# Side-chain replacements in a nanobody against a helix-turn-helix protein

The target is a DNA-binding helix-turn-helix protein from Alphaproteobacteria, or possibly one domain of it.

Target sequence: MNAAQCRMARAALQLGVRELAALASVSPTTITRLERGEPLYDRTVTAIRAALEEAGVIFVDENGEGPGVRLRKG

Starting nanobody, numbered sequentially along the chain: QVQLVESGGGLVQAGGSLRLSCAASGSTSSIRVMGWYRQAPGKERELVAAILLRLGGTYYADSVKGRFTISRDNAKNTVYLQMNSLKPEDTAVYYCAARGLGGGYNYWGQGTQVTVSS

In silico complex, binder last:
């Protein structure tokens, strides 16, 4: 999960930075740093990704196009 | 289909406590996130608290932090809102809500009234 995918996921879920940070048990600054492209520990990125996935996002790897997100259907 | 049923509302004096419950039934395996909204007369509905059912992460609005606690009992498909140190400003209809499909809160309960007298 990269900076653009995190911003895409938050928009799709209608989640603010503070709301996501709370749900993922990180600071709002941690989300801001991720979305600027700053390096974070793998475990921190994994926690943010897991919260976004539980809230209803599927992360999509590159497949000829750049990486993205989809909303979970079921 | 998912149905959400709230209980535990009522009249309480300022400084008192109430515990709200929300039981989910139906196709509950699709439910990932549950939360509580409230709506006071003449105001917009606001998110008060939310919980990730699997990971356990929680969110609270600034107006209720330190006073309200959301929790879950996954075996009963139930979430709770423990409301302590209640203020007249907490008077509202409290709605249970759940995220399942489609990126937002898709399921809503009927609401339960909480009235805090001074």

Every structure and binding outcome here comes from prediction, not measurement.

## Step 1: Tyr59 to Trp and Gly103 to Ser

The variant with Tyr59 to Trp and Gly103 to Ser is predicted to bind less avidly than the starting design, which remains the current lead. In CDR2, Trp59 covers target Glu19, Ala22 and Leu23, as tyrosine does. In CDR3, Ser103 stays at the fringe of the interface, like glycine. Binder Arg32 gains contact with target Arg72, so the contacts do not explain the decline.

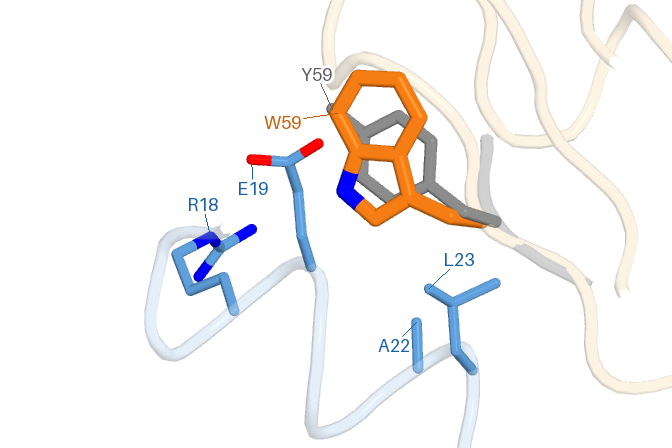
Tyr59 to Trp, with the old side chain gray, the new one orange, and target Arg18, Glu19, Ala22 and Leu23 blue. These views use one predicted model apiece and draw its polar contacts as dashes; the text follows the consensus of the predictions, so the two can differ.

## Step 2: Leu53 to Tyr and Tyr59 to Lys

Much weaker binding is computed for Leu53 to Tyr with Tyr59 to Lys. In the current lead, Leu53 makes a backbone hydrogen bond to target Glu54, while Tyr59 lies against the helix bearing target Ala22 and Leu23. The variant cannot be placed reliably. Flexible, charged lysine may substitute poorly for a ring on that partly nonpolar surface, although neither replacement is tested alone.

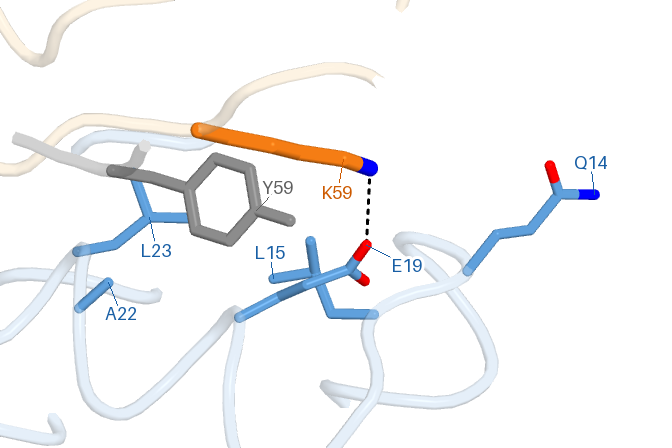
Tyr59 to Lys, shown with target Gln14, Leu15, Glu19, Ala22 and Leu23.

## Step 3: Leu52 to Asn and Gly57 to Asn

Relative to the current lead, Leu52 to Asn with Gly57 to Asn makes the predicted interaction far weaker. Within CDR2, Leu52 normally nestles among target Leu23, Ala51 and Glu54, and Gly57 just grazes Leu23. No dependable complex emerges for the variant. Asparagine is near leucine in size, but burying its polar amide in this largely hydrophobic patch is probably costly.

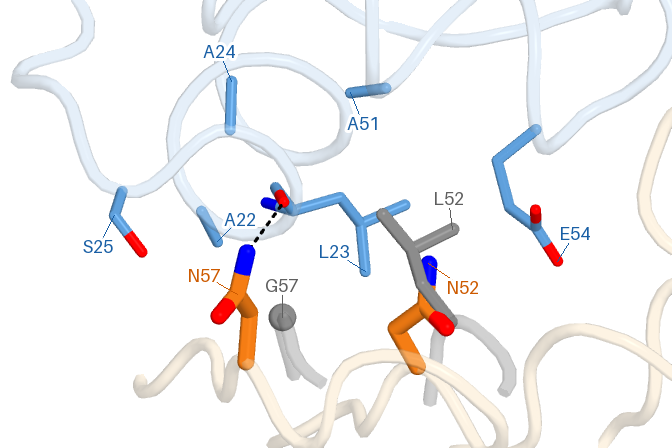
Leu52 to Asn and Gly57 to Asn, with target residues including Leu23, Ala51 and Glu54.

## Step 4: Arg54 to Gly and Leu55 to Gly

With Arg54 to Gly and Leu55 to Gly, the nanobody is expected to bind far less avidly than the current lead. Both original CDR2 residues rest against target Glu54, and Leu55 also covers target Ala50. That packing disappears. Gly55 keeps its backbone hydrogen bond to Glu54, but those from binder positions 53 and 54 are lost. Adjacent glycines may loosen the loop as well as shrink its contact surface.

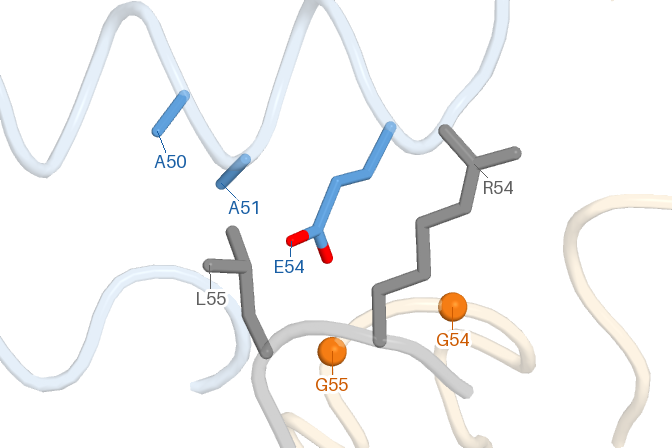
Arg54 to Gly and Leu55 to Gly beside target Ala50, Ala51 and Glu54.

## Step 5: Ala50 to Ser and Leu52 to Ile

Computed binding weakens with Ala50 to Ser and Leu52 to Ile. Binder Ala50 hardly reaches target Leu23, whereas Ser50 hydrogen-bonds to target Glu19. Ile52 retains leucine's partners, yet binder Leu53, Arg54 and Leu55 all lose their backbone hydrogen bonds to target Glu54. Isoleucine branches nearer the backbone and may displace the loop, a cost that the serine bond and a new Arg54 salt bridge to Glu54 apparently do not repay.

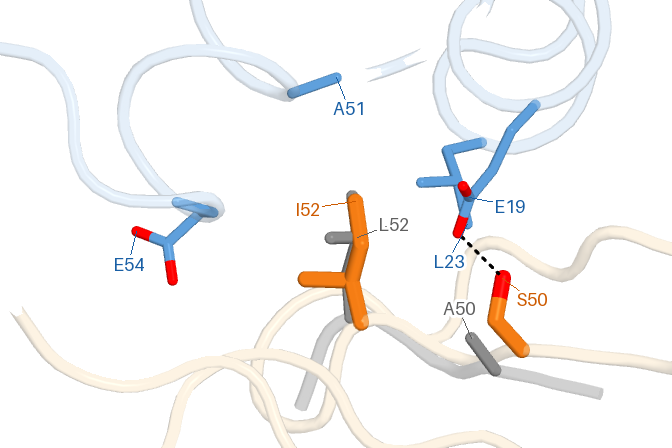
Ala50 to Ser and Leu52 to Ile, with target Glu19, Leu23, Ala51 and Glu54.

## Step 6: Leu53 to Lys and Thr58 to Asp

Leu53 to Lys with Thr58 to Asp makes the modelled interaction weaker than that of the current lead. Lys53 preserves the backbone hydrogen bond to target Glu54, and Asp58, like threonine, only skims target Ala22 and Leu23. Neighbouring binder Tyr59 loses contact with Leu23, which may matter more than the packing gained elsewhere.

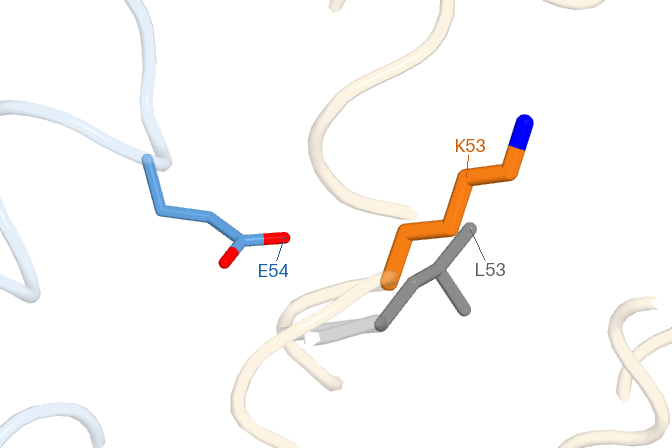
Leu53 to Lys beside target Glu54.

## Step 7: Gly57 to Ser and Gly103 to Leu

The variant carrying Gly57 to Ser and Gly103 to Leu is predicted to bind much less avidly than the current lead. Both glycines make only marginal contact. Ser57 now presses against target Leu23 and hydrogen-bonds to its backbone, while Leu103 reaches target Ala12. These gains leave the drop unexplained, although either loop might need a backbone shape that glycine adopts more easily.

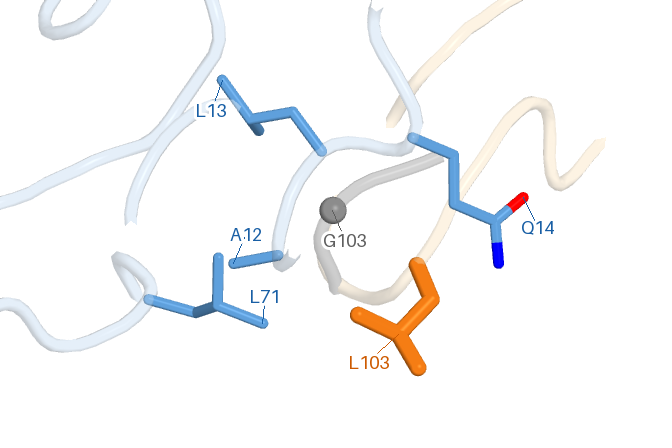
Gly103 to Leu near target Ala12, Leu13, Gln14 and Leu71.

## Step 8: Tyr59 to Phe and Gly103 to Arg

The prediction for Tyr59 to Phe with Gly103 to Arg is weaker binding. Phe59 keeps tyrosine's partners and adds target Arg18. Arg103 finds no stable partner where glycine brushed the target, and binder Leu101 loses target Gly74. Either the missing hydroxyl or a disturbance of CDR3 by the bulky arginine could be responsible.

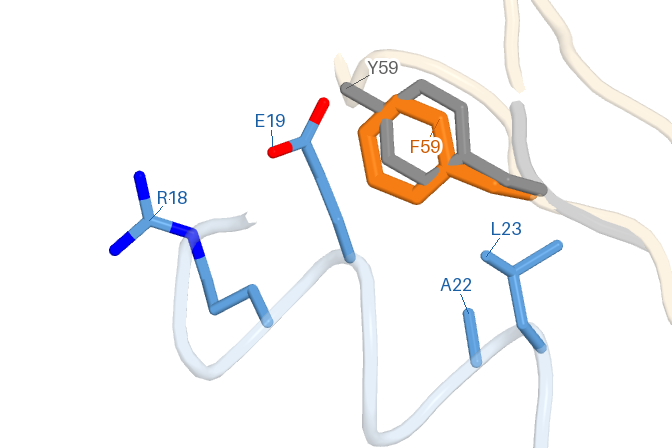
Tyr59 to Phe, with target Arg18, Glu19, Ala22 and Leu23.

## Step 9: Leu55 to Gly and Gly103 to Leu

Compared with the current lead, Leu55 to Gly with Gly103 to Leu greatly weakens the predicted interaction. Glycine removes the side chain covering target Ala50 and Glu54, while leucine adds bulk at the interface edge. The binding geometry becomes uncertain. Each replacement also appears in an earlier large decline, so either may contribute.

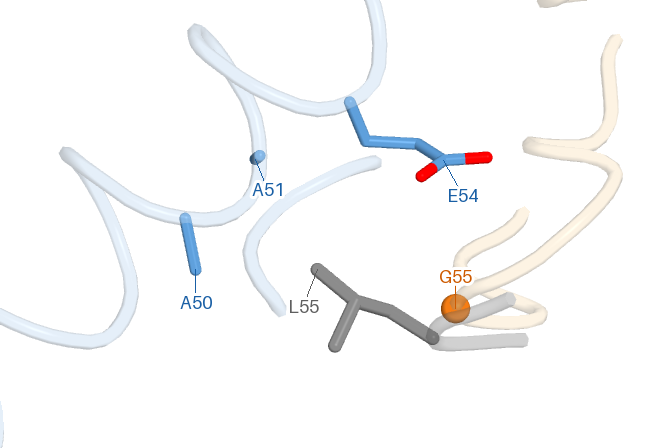
Leu55 to Gly, shown with target Ala50, Ala51 and Glu54.

## Step 10: Tyr59 to Arg and Arg99 to Lys

The Tyr59 to Arg, Arg99 to Lys variant is expected to bind far less avidly than the current lead. It gives up both the ring on target Glu19, Ala22 and Leu23 and the CDR3 arginine that hydrogen-bonds to the backbone of target Leu13. The shorter lysine might miss that bond, but no trustworthy arrangement is available to show this.

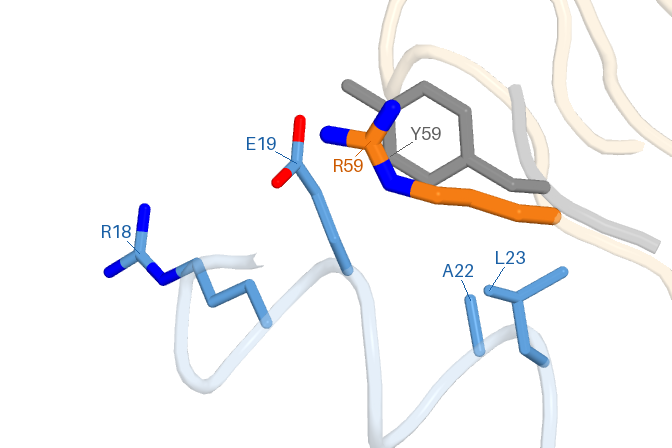
Tyr59 to Arg, with target Arg18, Glu19, Ala22 and Leu23.

## Step 11: Arg32 to Ser and Thr58 to Tyr

Weaker binding is computed for Arg32 to Ser with Thr58 to Tyr. In CDR1, Arg32 touches target Glu54 but lies near the like charge of target Arg72. Serine removes that charge, keeps the contact and hydrogen-bonds to the Glu54 backbone. Tyr58 remains peripheral, yet binder Tyr59 loses target Leu23, as in step 6. Replacing Thr58 may therefore unsettle its aromatic neighbour.

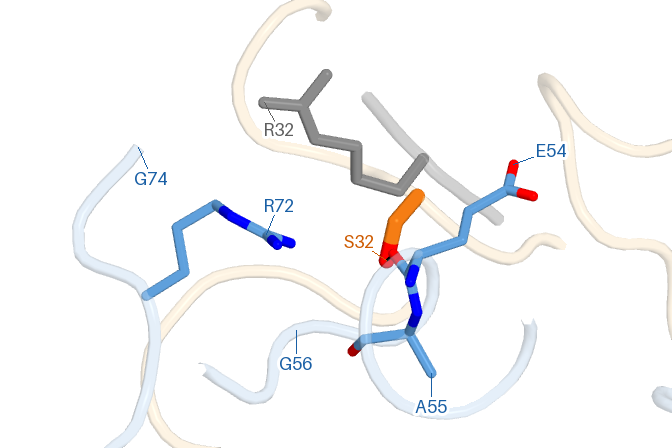
Arg32 to Ser near target Glu54, Ala55, Gly56, Arg72 and Gly74.

## Step 12: Arg54 to Lys and Leu101 to Ile

Arg54 to Lys with Leu101 to Ile makes the predicted interaction stronger, and this variant becomes the current lead. Lys54 keeps the positive charge, the packing and the backbone hydrogen bond at target Glu54. In CDR3, Ile101 meets target Lys73 and Gly74, as leucine did. Binder Leu47 gains contact with target Glu19, but it also does so in several less favorable variants, so the contacts offer no clear cause.

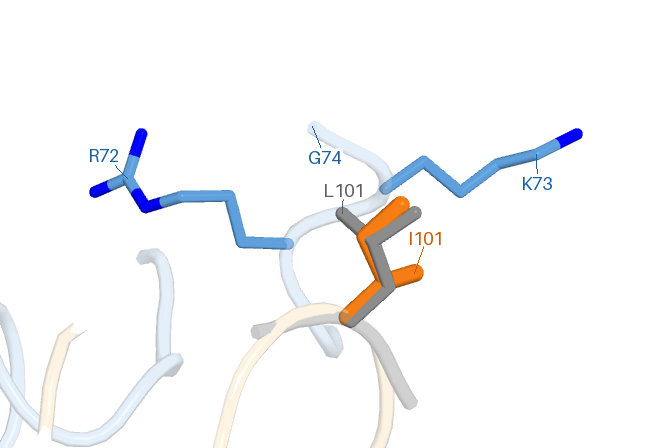
Leu101 to Ile beside target Arg72, Lys73 and Gly74.

## Step 13: Leu52 to Asn and Lys54 to Arg

With Leu52 to Asn and Lys54 to Arg, the nanobody is predicted to bind much less avidly than the current lead. Its position on the target is unresolved. Arginine at position 54 is compatible with the starting interface, which points to the loss of leucine's hydrophobic contact with target Leu23 and Ala51 as the likelier main cause.

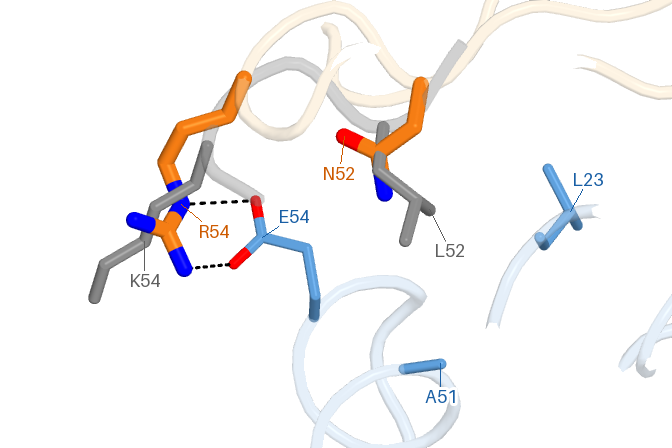
Leu52 to Asn and Lys54 to Arg, with target Leu23, Ala51 and Glu54.

## Step 14: Ala50 to Trp and Leu55 to Val

Computed binding falls sharply for Ala50 to Trp with Leu55 to Val. Binder Ala50 lies just within reach of target Leu23, where an indole ring may not fit. Valine, being shorter than leucine, may also cover target Ala50 and Glu54 less well. Without a reliable model of the complex, both explanations remain tentative.

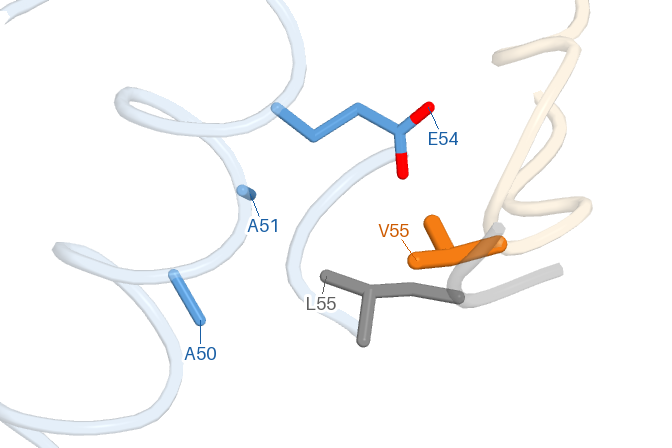
Leu55 to Val, shown with target Ala50, Ala51 and Glu54.

## Step 15: Leu52 to Trp and Ile101 to Asp

Relative to the current lead, Leu52 to Trp with Ile101 to Asp makes the modelled interaction far weaker. No convincing bound arrangement is found. Tryptophan is probably too large for leucine's place between target Leu23 and Ala51. Aspartate could in principle attract target Lys73, but it removes the nonpolar surface that Ile101 sets against that residue.

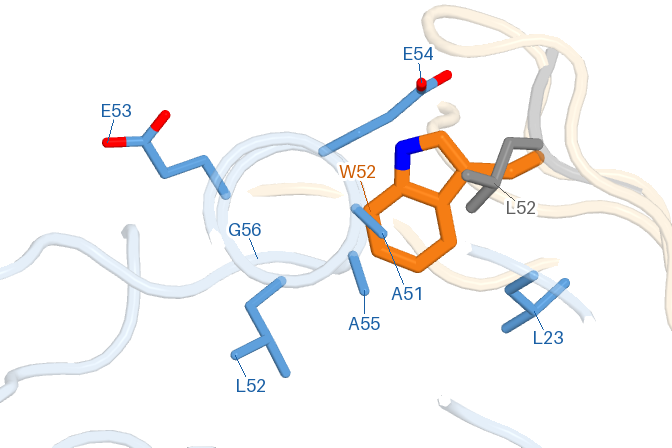
Leu52 to Trp overlaid on the earlier design's pose, with target residues including Leu23, Ala51, Glu54 and Ala55.

## Step 16: Leu52 to Ile and Ile101 to Met

The variant with Leu52 to Ile and Ile101 to Met is expected to bind far less avidly than the current lead. Both new side chains keep their predecessors' partners, but binder Leu53, Lys54 and Leu55 lose their backbone hydrogen bonds to target Glu54. The same loss accompanies Ile52 in step 5, suggesting that leucine's shape, beyond its hydrophobicity, positions CDR2.

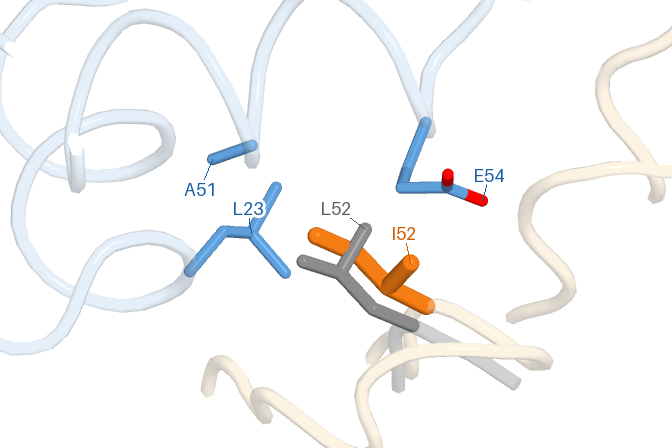
Leu52 to Ile among target Leu23, Ala51 and Glu54.

## Step 17: Gly57 to Tyr and Tyr59 to Lys

Much weaker binding is predicted for Gly57 to Tyr with Tyr59 to Lys. In the current lead, Tyr59 spans target Arg18, Glu19, Ala22 and Leu23, with Gly57 at the edge of this patch. The variant has no well-defined placement. A ring at position 57 apparently cannot stand in for the one removed, and may itself crowd the loop.

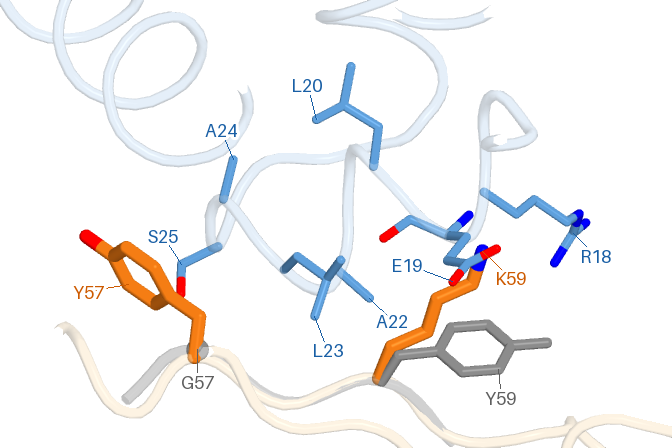
Gly57 to Tyr and Tyr59 to Lys overlaid on the earlier design's pose, with target residues including Glu19, Ala22 and Leu23.

## Step 18: Leu52 to Asn and Tyr59 to Arg

Leu52 to Asn with Tyr59 to Arg leaves the computed interaction far weaker than that of the current lead. Both original residues contact target Leu23, and the replacements offer this nonpolar side chain an amide and a charge instead. That mismatch is a plausible cause, though the new contacts cannot be assigned with confidence.

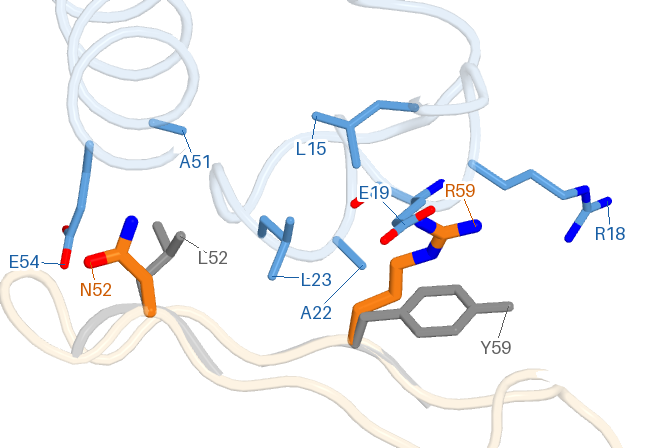
Leu52 to Asn and Tyr59 to Arg overlaid on the earlier design's pose, with target residues including Glu19, Leu23, Ala51 and Glu54.

## Step 19: Ile101 to Tyr and Tyr105 to Trp

The Ile101 to Tyr, Tyr105 to Trp variant is predicted to bind more avidly than the current lead, and replaces it. Tyr101 keeps contact with target Lys73 but not Gly74. Tyr105 only grazed target Glu19, and Trp105 has no persistent partner; binder Leu47 also parts from Glu19. An aromatic ring may suit the long lysine side chain, but the contacts do not account for the gain or separate the two replacements.

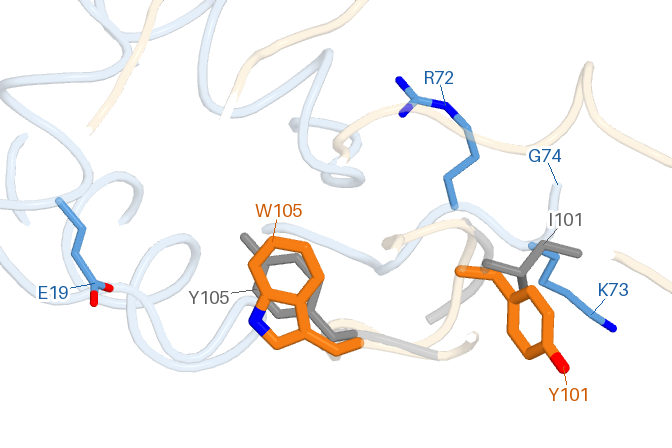
Ile101 to Tyr and Tyr105 to Trp, with target Glu19, Arg72, Lys73 and Gly74.

## The design with Arg54 to Lys, Leu101 to Tyr and Tyr105 to Trp

The best design overall combines the replacements kept from steps 12 and 19. Its interface is modelled with confidence, and it is predicted to bind more tightly than the starting nanobody.

Final sequence: QVQLVESGGGLVQAGGSLRLSCAASGSTSSIRVMGWYRQAPGKERELVAAILLKLGGTYYADSVKGRFTISRDNAKNTVYLQMNSLKPEDTAVYYCAARGYGGGWNYWGQGTQVTVSS

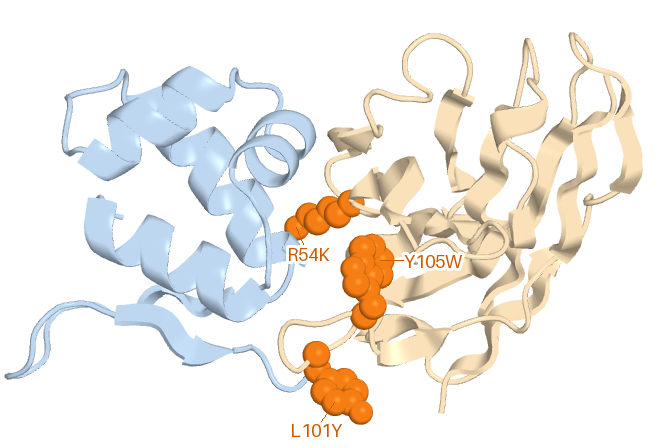
The whole final complex, with the target pale blue, the binder pale orange and the side chains that differ from the start as orange spheres.

## What the predictions favor against this target

Because replacements come in pairs, preferences at single positions are inferences. The predictions favor an interface carried by CDR2: leucine at position 52 against target Leu23 and Ala51, leucine at 55 over target Ala50, and tyrosine at 59 across target Glu19, Ala22 and Leu23. Backbone hydrogen bonds tie binder positions 53 to 55 to target Glu54, with either lysine or arginine fitting at binder position 54.

Around this core, the favored designs keep binder Arg32 and Val33 against target Glu54 and Ala55, the salt bridge from Asp62 to target Arg18, and the hydrogen bond from Arg99 to target Leu13. Both predicted gains include a bulky, uncharged residue at position 101, isoleucine or tyrosine, against target Lys73.

The predictions disfavor polar, oversized or beta-branched residues at binder position 52, smaller side chains at 55, and positive charges at 59, where even other aromatic rings accompany declines. Every variant that replaces Gly57, Thr58 or Gly103 also fares worse. Added contacts at the periphery do not by themselves signal tighter predicted binding, particularly when the CDR2 backbone loses its hold on target Glu54.